Side-chain swaps in a nanobody against a bacterial ACT domain-containing protein

Target, a bacterial ACT domain-containing protein: MIRTPSAGYSIQIRLEIFTKPGMLGRVASAIGKAGGDIGAIDIVGFKKNITVRDIIVSVADIPMGQKVVDQLKQVKGVNVLNVTDRTYMVHQGKITLII

Starting nanobody, numbered sequentially along the chain: DVQLVESGGGLVQAGGSLGLSCAASGTTFEAFRAGWYRQAPGKQREMVATSPISGYTNYADSAKGRFTISRDNAKNTVYLQMNSLKPEDTAVYYCNYLFLDDDDDGDDYWGQGTQVTVSS

Predicted complex (target, then binder):
């Protein structure tokens, strides 16, 4: 079984993160616990007490992508806003995950 | 202490509409997330809709296209407009607020629930 994602699936997760020290570390830990491999981390916007980030995560398969989302949902101070399939563009290959 | 007041439930015929509201008082904190959940007899509580601060609303599949969540931050109130109601929407509806602060992870707050009954 291949546990390290490579050319499999790539998802973009848009997160709303409460702004305090250590929150990004908690996010990274949740993704890693689910077996996801973090790629890019970008700031999309921010307000007084929140930062919105897009995080690219490589996953080996669709169930692993769902585990990543489920782990992130358990982190207090994190709202999962959207998940977009960033894998190579195939019209019928879109990943759909439960938010 | 935070107090949540739900209103708007009741009895409605299938195909009808109801609007729920939930006002939070006793806090000056902005809600990190507000939402609506429901529990039918003998079933687990399930998410219906959530509204984070950024405006990316989330809906259960059963609610998409029929229900709309909205927030009025000035009134610290969250709303759920329910259209095209079906008998399977019959449940006790609960509002939920999550408030966070700098020192800990904060707490979820729940309303007492309001009964929605959809007759066939």
């Amino acid at each position: 079984m291949i546990r390290t994602p490579s050319a499999g699936y790539s998802i973009q997760i848009r997160l709303e993160i409460f702004t305090k020290p250590g929150m990004l570390g908690r996010v990274a830990s949740a993704i890693g616990k689910a077996g996801g491999d973090i790629g890019a981390i970008d700031i999309v916007g921010f307000k007084k007490n929140i930062t919105v980030r897009d995080i690219i995560v490589s996953v080996a398969d669709i169930p692993m992508g769902q585990k990543v989302v489920d782990q992130l949902k358990q982190v207090k101070g994190v709202n999962v806003l959207n998940v977009t399939d960033r894998t190579y563009m195939v019209h019928q290959g879109k990943i759909t995950l439960i938010i | 202490d935070v107090q949540l007041v739900e209103s708007g439930g009741g009895l409605v015929q299938a195909g009808g509409s109801l609007g729920l509201s939930c006002a939070a008082s006793g806090t000056t904190f902005e809600a990190f997330r507000a939402g609506w959940y429901r529990q039918a007899p003998g079933k687990q509580r399930e998410m219906v809709a959530t509204s984070p601060i950024s405006g990316y609303t989330n809906y259960a599949d059963s609610a998409k296209g029929r229900f709309t969540i909205s927030r009025d931050n000035a009134k610290n109130t969250v709303y759920l407009q329910m259209n095209s109601l079906k008998p399977e929407d019959t449940a006790v509806y609960y509002c939920n607020y999550l408030f966070l602060d700098d020192d800990d992870d904060g707490d979820d707050y729940w309303g007492q629930g309001t009964q929605v009954t959809v007759s066939s």

All structures and binding outcomes here are computed, and none has been measured.

Step 1. Phe32→Ile in CDR1, together with Asp104→His in CDR3, is predicted to impair binding severely. In the starting design, Phe32 lies against the target's Phe18, Ile50, Gly77, Val78 and Asn79, while Asp104 only grazes target Lys20. The variant has no reliable bound arrangement. Losing the broad aromatic contact is the likelier cause, although the two swaps are not separated here.

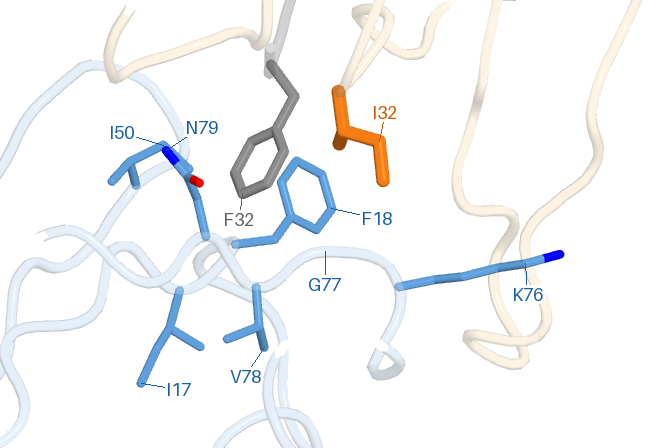
Phe32→Ile near target Phe18, Ile50, Gly77, Val78 and Asn79, with the old side chain gray, the new one orange and target residues blue. Here and below, any dashes link polar atoms that lie close in one sampled model; the text follows the consensus of the predictions, so the two can differ.

Step 2. Pro52→Phe in CDR2 and Leu100→Val in CDR3 are together expected to help. Pro52 rests on the target's Asn79 and Leu81, whereas Phe52 touches only Asn79; Val100 keeps the contact that leucine makes with target Phe18. Elsewhere, the binder's Leu98 gains a contact with target Lys76, and its Phe32 and Arg33 let go of Asn79. These contacts do not explain the gain, and neither swap can be credited alone. Both are carried forward.

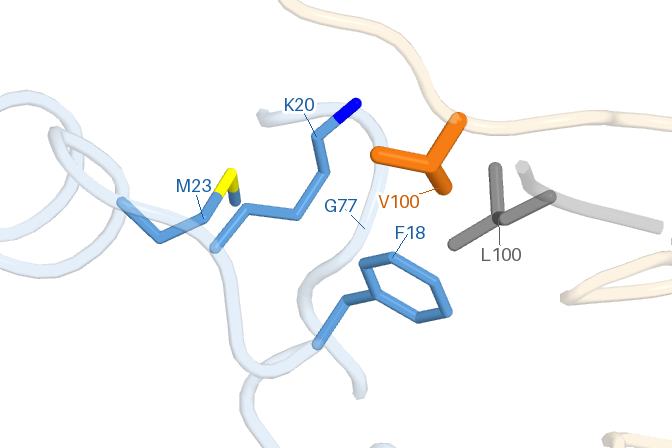
Leu100→Val with target Phe18, Lys20, Met23 and Gly77.

Step 3. Tyr56→Phe in CDR2 leaves predicted affinity about the same. Either ring lies against the target's Asn79 and Leu81, so the tyrosine hydroxyl seems to add little in this arrangement. The best design so far keeps Tyr56.

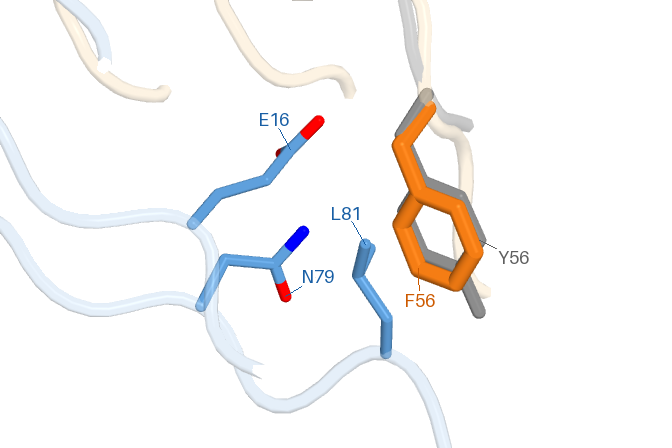
Tyr56→Phe with target Glu16, Asn79 and Leu81.

Step 4. The pairing of Ile53→Pro in CDR2 with Asp108→Asn in CDR3 is computed to be highly unfavorable. Ile53 makes a nonpolar contact with the target's Ile50, and Asp108 just brushes target Lys76; after the swaps, the complex cannot be modelled with confidence. Proline restricts the backbone and removes its amide hydrogen, which may distort CDR2, but this step cannot apportion the loss. Neither swap is kept.

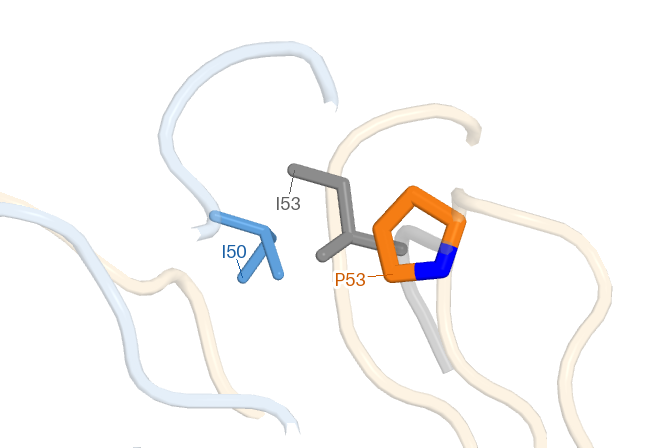
Ile53→Pro beside target Ile50.

Step 5. With Ser54→Val in CDR2 and Asp108→Asn, predicted binding is essentially unchanged. Ser54 hydrogen-bonds to the target's Glu16. Val54 bonds to it through the backbone instead and nestles among target Glu16, Lys47, Ile50 and Leu81, while Asn108 makes no lasting contact. The binder's Phe32 reaches Glu16 and regains Asn79, but its Leu98 leaves Lys76. Gains and losses plausibly cancel, and the swaps are not adopted. That Asn108 is tolerated here points to the proline as the main problem in step 4.

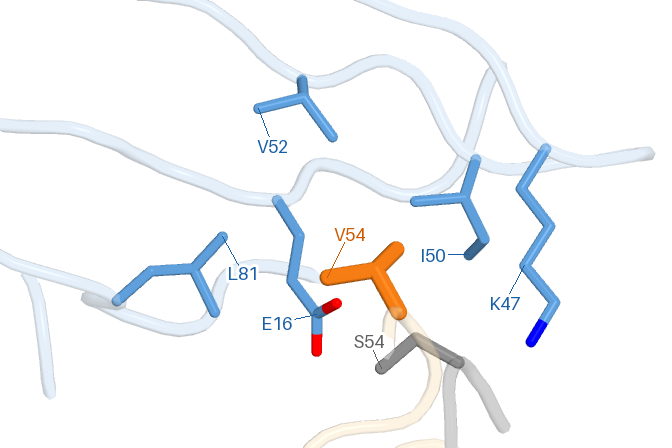
Ser54→Val among target Glu16, Lys47, Ile50 and Leu81.

Step 6. Phe32→Tyr is expected to give a far weaker binder. The phenylalanine ring sits against the target's Phe18, Ile50, Gly77 and Val78, and with tyrosine no dependable complex emerges. The only addition is a hydroxyl, which suggests that this largely nonpolar patch has no room or no bonding partner for it. Phe32 stays.

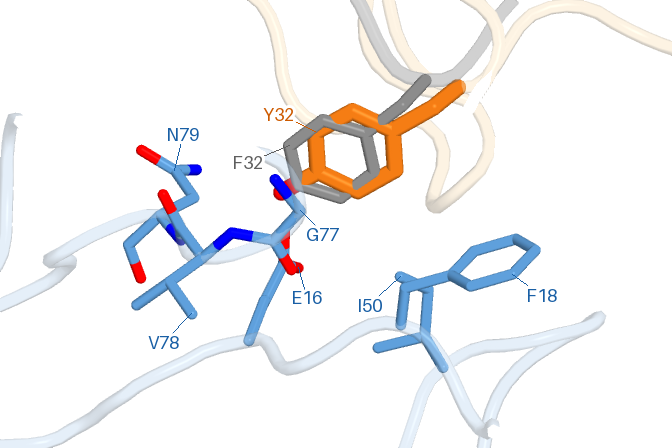
Phe32→Tyr with target Phe18, Ile50, Gly77 and Val78.

Step 7. Predicted affinity is much lower with Phe52→Leu and Ile53→Asn. Leu52 still touches the target's Asn79. Asn53 gives up isoleucine's contact with target Ile50 and forms hydrogen bonds with target Glu16 and Lys47. The binder's Phe32 and Arg33 bond to Asn79 again, while its Ser54 loses Glu16. The new polar contacts may not repay the cost of shedding water and losing the nonpolar contact, though the smaller residue at 52 could also contribute. Both swaps are dropped.

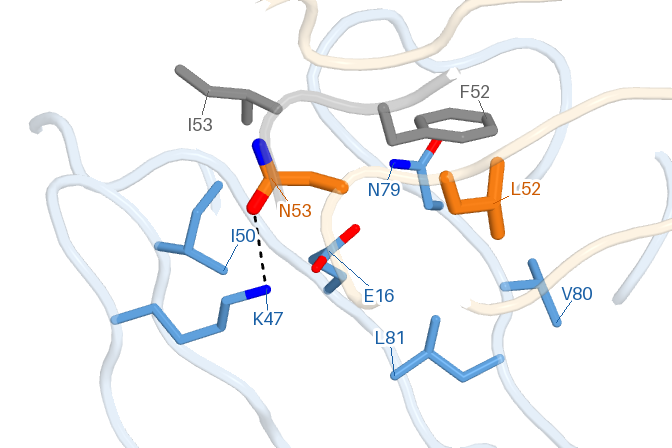
Ile53→Asn and Phe52→Leu with target Glu16, Lys47, Ile50 and Asn79.

Step 8. Ser54→Asn is predicted to impair binding sharply. Serine's hydrogen bond to the target's Glu16 gives way to a model with no trustworthy placement of the nanobody. Asparagine can also donate hydrogen bonds, so polarity alone seems insufficient. Since valine is tolerated in step 5, the longer reach or different geometry of the amide may be at fault. Ser54 is retained.

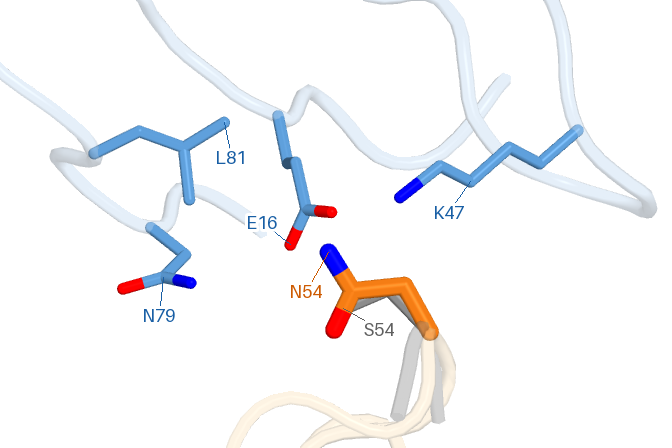
Ser54→Asn, laid onto the earlier design's pose, with target Glu16, Lys47, Asn79 and Leu81.

Step 9. Phe32→Val is computed to be strongly unfavorable, and the bound arrangement becomes uncertain. Valine is nonpolar but probably too short to span the target's Phe18, Ile50, Gly77 and Val78 as the ring does. The result also suggests that the similar isoleucine could by itself account for step 1. The swap is not kept.

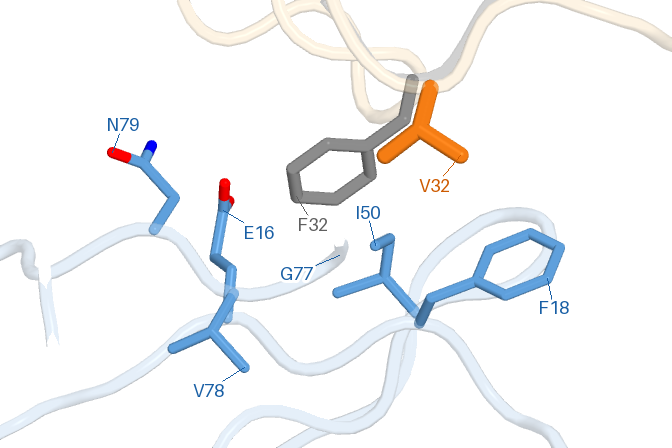
Phe32→Val with target Phe18, Ile50, Gly77 and Val78.

Step 10. Tyr56→Gly is expected to hurt. The ring's contacts with the target's Asn79 and Leu81 disappear, and glycine makes no persistent contact of its own. A new backbone hydrogen bond from the binder's Gly106 to target Lys76 does not appear to compensate. The likely cost is removing an interaction without supplying another, perhaps along with a looser CDR2. Tyr56 remains.

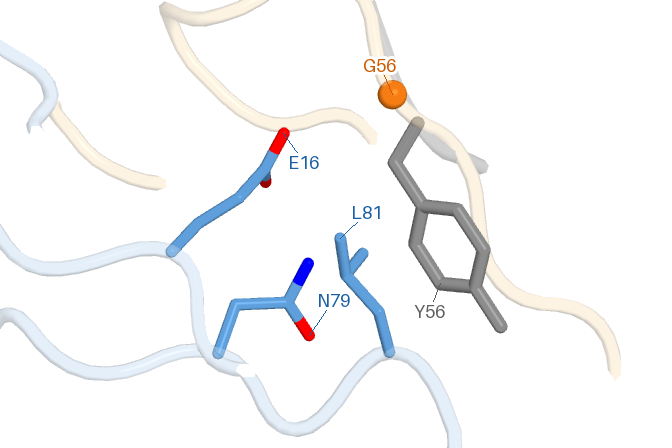
Tyr56→Gly near target Glu16, Asn79 and Leu81.

Step 11. Tyr56→Ser is predicted to improve binding. Serine also gives up the ring's contacts with the target's Asn79 and Leu81, but its hydroxyl hydrogen-bonds to target Glu16, and the binder's Asn58 gains a hydrogen bond to Asn79. The contrast with glycine suggests that the benefit comes from a short donor that reaches the carboxylate, and not simply from reduced bulk. Ser56 joins the best design so far.

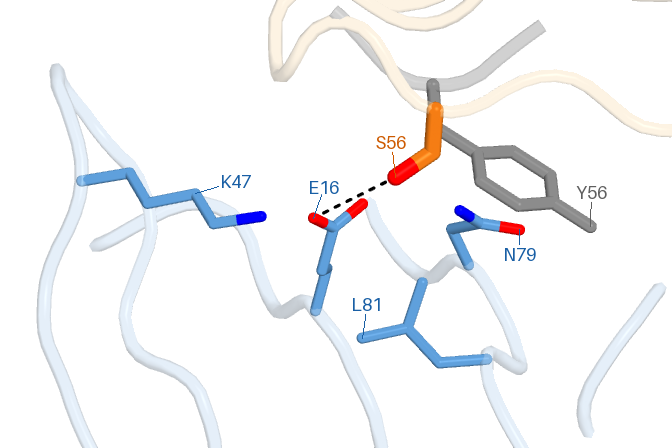
Tyr56→Ser with target Glu16, Lys47, Asn79 and Leu81.

Step 12. Ile53→Gly lowers predicted affinity. The contact with the target's Ile50 is lost with nothing steady in its place, although the binder's Asp108 forms a salt bridge with target Lys76. This single swap supports the inference from steps 4 and 7 that a sizeable nonpolar side chain at 53 is useful for covering Ile50. The isoleucine is kept.

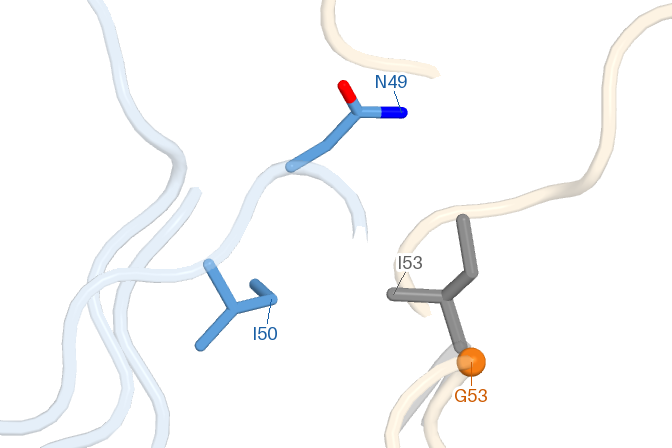
Ile53→Gly beside target Asn49 and Ile50.

Step 13. Ser54→Asp is expected to hurt badly, leaving no convincing model of the complex. Serine donates a hydrogen bond to the target's Glu16, whereas aspartate would bring a second negative charge close to it. Repulsion is plausible, but neutral asparagine fares as poorly in step 8, so the shape the two share may matter as well. Position 54 stays serine.

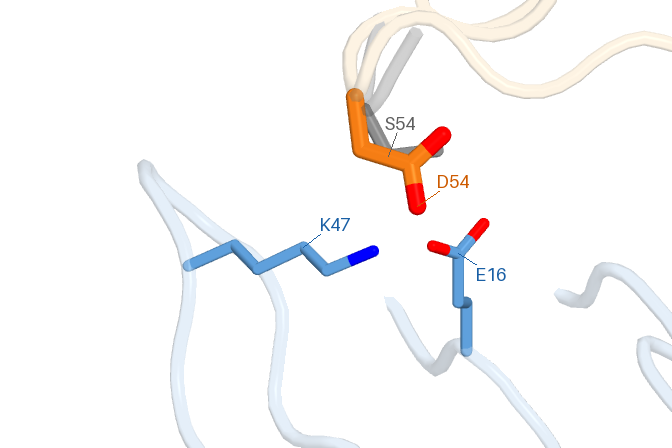
Ser54→Asp, laid onto the earlier design's pose, with target Glu16 and Lys47.

Step 14. Asp101→Ser in CDR3 is computed to be favorable. Both residues hydrogen-bond to the target's Lys20 through their backbone, so the contacts do not account for the difference. One possibility is that removing a charge from the aspartate-rich loop eases repulsion within it, at a position that forms no salt bridge with the target. Ser101 is carried forward.

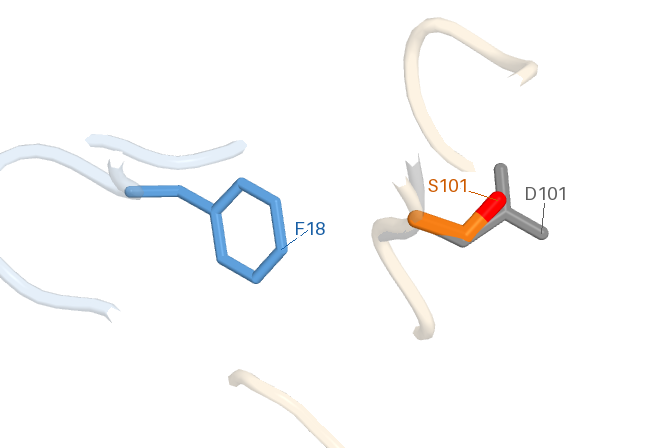
Asp101→Ser near target Phe18.

Step 15. Phe52→Thr combined with Ser56→His is expected to make a weaker binder. Thr52 keeps the contact with the target's Asn79 and adds a hydrogen bond to target Glu16. His56 loses serine's bond to Glu16, instead leaning on target Leu81 and bonding to its backbone. The binder's Phe32 and Arg33 also recover their bonds to Asn79. As in step 7, added hydrogen bonds accompany a poorer prediction; the loss of either Phe52 or Ser56 could be responsible, and both are retained.

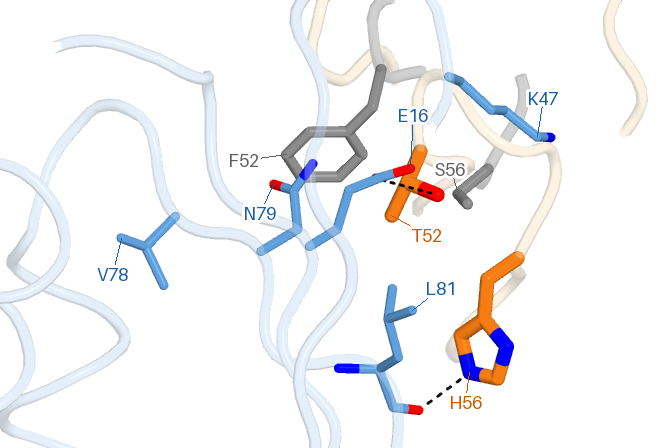
Phe52→Thr and Ser56→His with target Glu16, Asn79 and Leu81.

Step 16. Phe32→Leu is predicted to impair binding. Leucine holds on to the target's Phe18 but no longer reaches Ile50, Gly77 or Val78. The binder's Phe52 picks up target Glu16, Ile50 and Gly77, apparently filling part of the vacated space. A defined complex survives, unlike with the other replacements at 32, but leucine seems unable to match the coverage of the flat ring. Phe32 is kept.

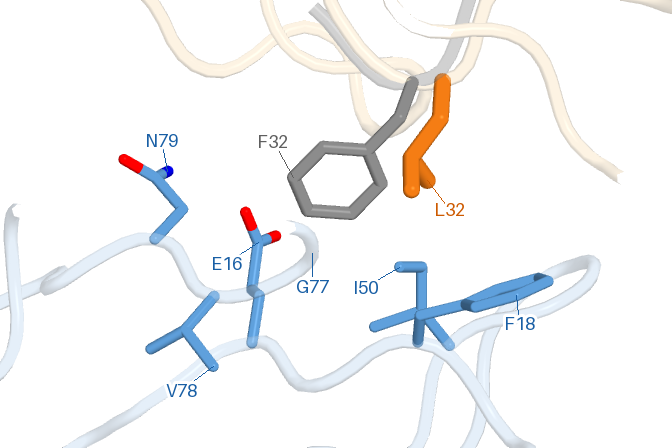
Phe32→Leu with target Phe18, Ile50, Gly77 and Val78.

Step 17. Predicted affinity falls steeply with Leu98→Phe in CDR3. Both side chains lie against the target's Lys76, while the backbone hydrogen bond of the binder's Asp104 moves from target Lys20 to Arg26. The larger, more rigid ring may displace the loop, though this modest change in contacts does not explain so large a loss. Leu98 stays.

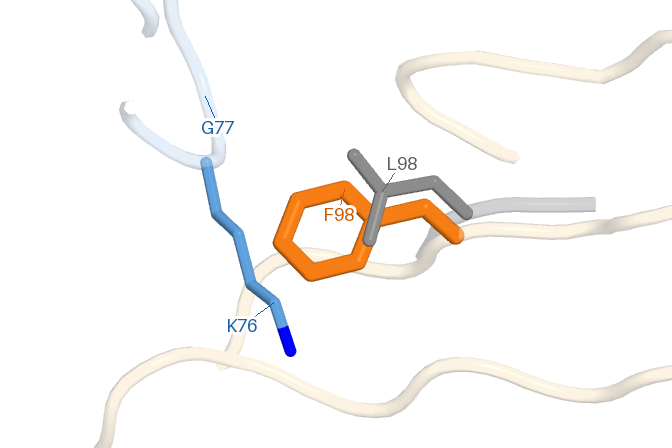
Leu98→Phe beside target Lys76 and Gly77.

The best design overall is that of step 14, which carries Pro52→Phe, Tyr56→Ser, Leu100→Val and Asp101→Ser. It is expected to be a much stronger binder than the starting nanobody, although its interface is modelled with only moderate confidence.

Final nanobody: DVQLVESGGGLVQAGGSLGLSCAASGTTFEAFRAGWYRQAPGKQREMVATSFISGSTNYADSAKGRFTISRDNAKNTVYLQMNSLKPEDTAVYYCNYLFVSDDDDGDDYWGQGTQVTVSS

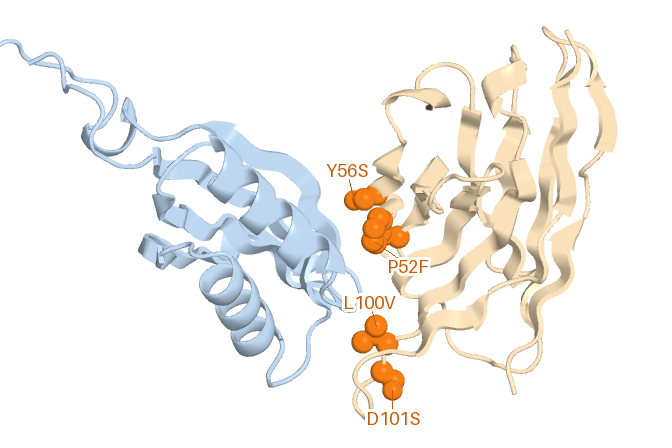
The whole final complex, with the target pale blue, the binder pale orange and the side chains that differ from the start as orange spheres.

The predictions favor a binder that covers the target's nonpolar patch of Phe18, Ile50, Gly77 and Val78 with phenylalanine at position 32. Around that ring, the binder's Ile53 covers Ile50, Val100 meets Phe18, Phe52 rests on Asn79 and Leu98 lies along Lys76. Phe52 and Val100 enter together, so their separate worth is unknown. At target Glu16, short hydroxyl side chains are favored at binder positions 54 and 56, with Asn58 bonding to target Asn79 nearby; valine at 54 appears tolerable.

In the final model, acidic binder residues meet the target's basic rim: Glu30 pairs with Lys48, Asp105 with Lys20 and Arg26, and Asp108 with Lys76. The first two are untested, and the charge at 108 appears dispensable in step 5. Binder positions 101 and 104 hold Lys20 through their backbones, and serine is favored over aspartate at 101.

The predictions argue against aliphatic residues or tyrosine at 32, glycine at 53 or 56, asparagine or aspartate at 54, and phenylalanine at 98. Proline and asparagine at 53 are also suspect, though each appears only alongside another swap. Extra hydrogen bonds do not by themselves raise predicted affinity here, and the favored design places its polar contacts around an intact nonpolar center.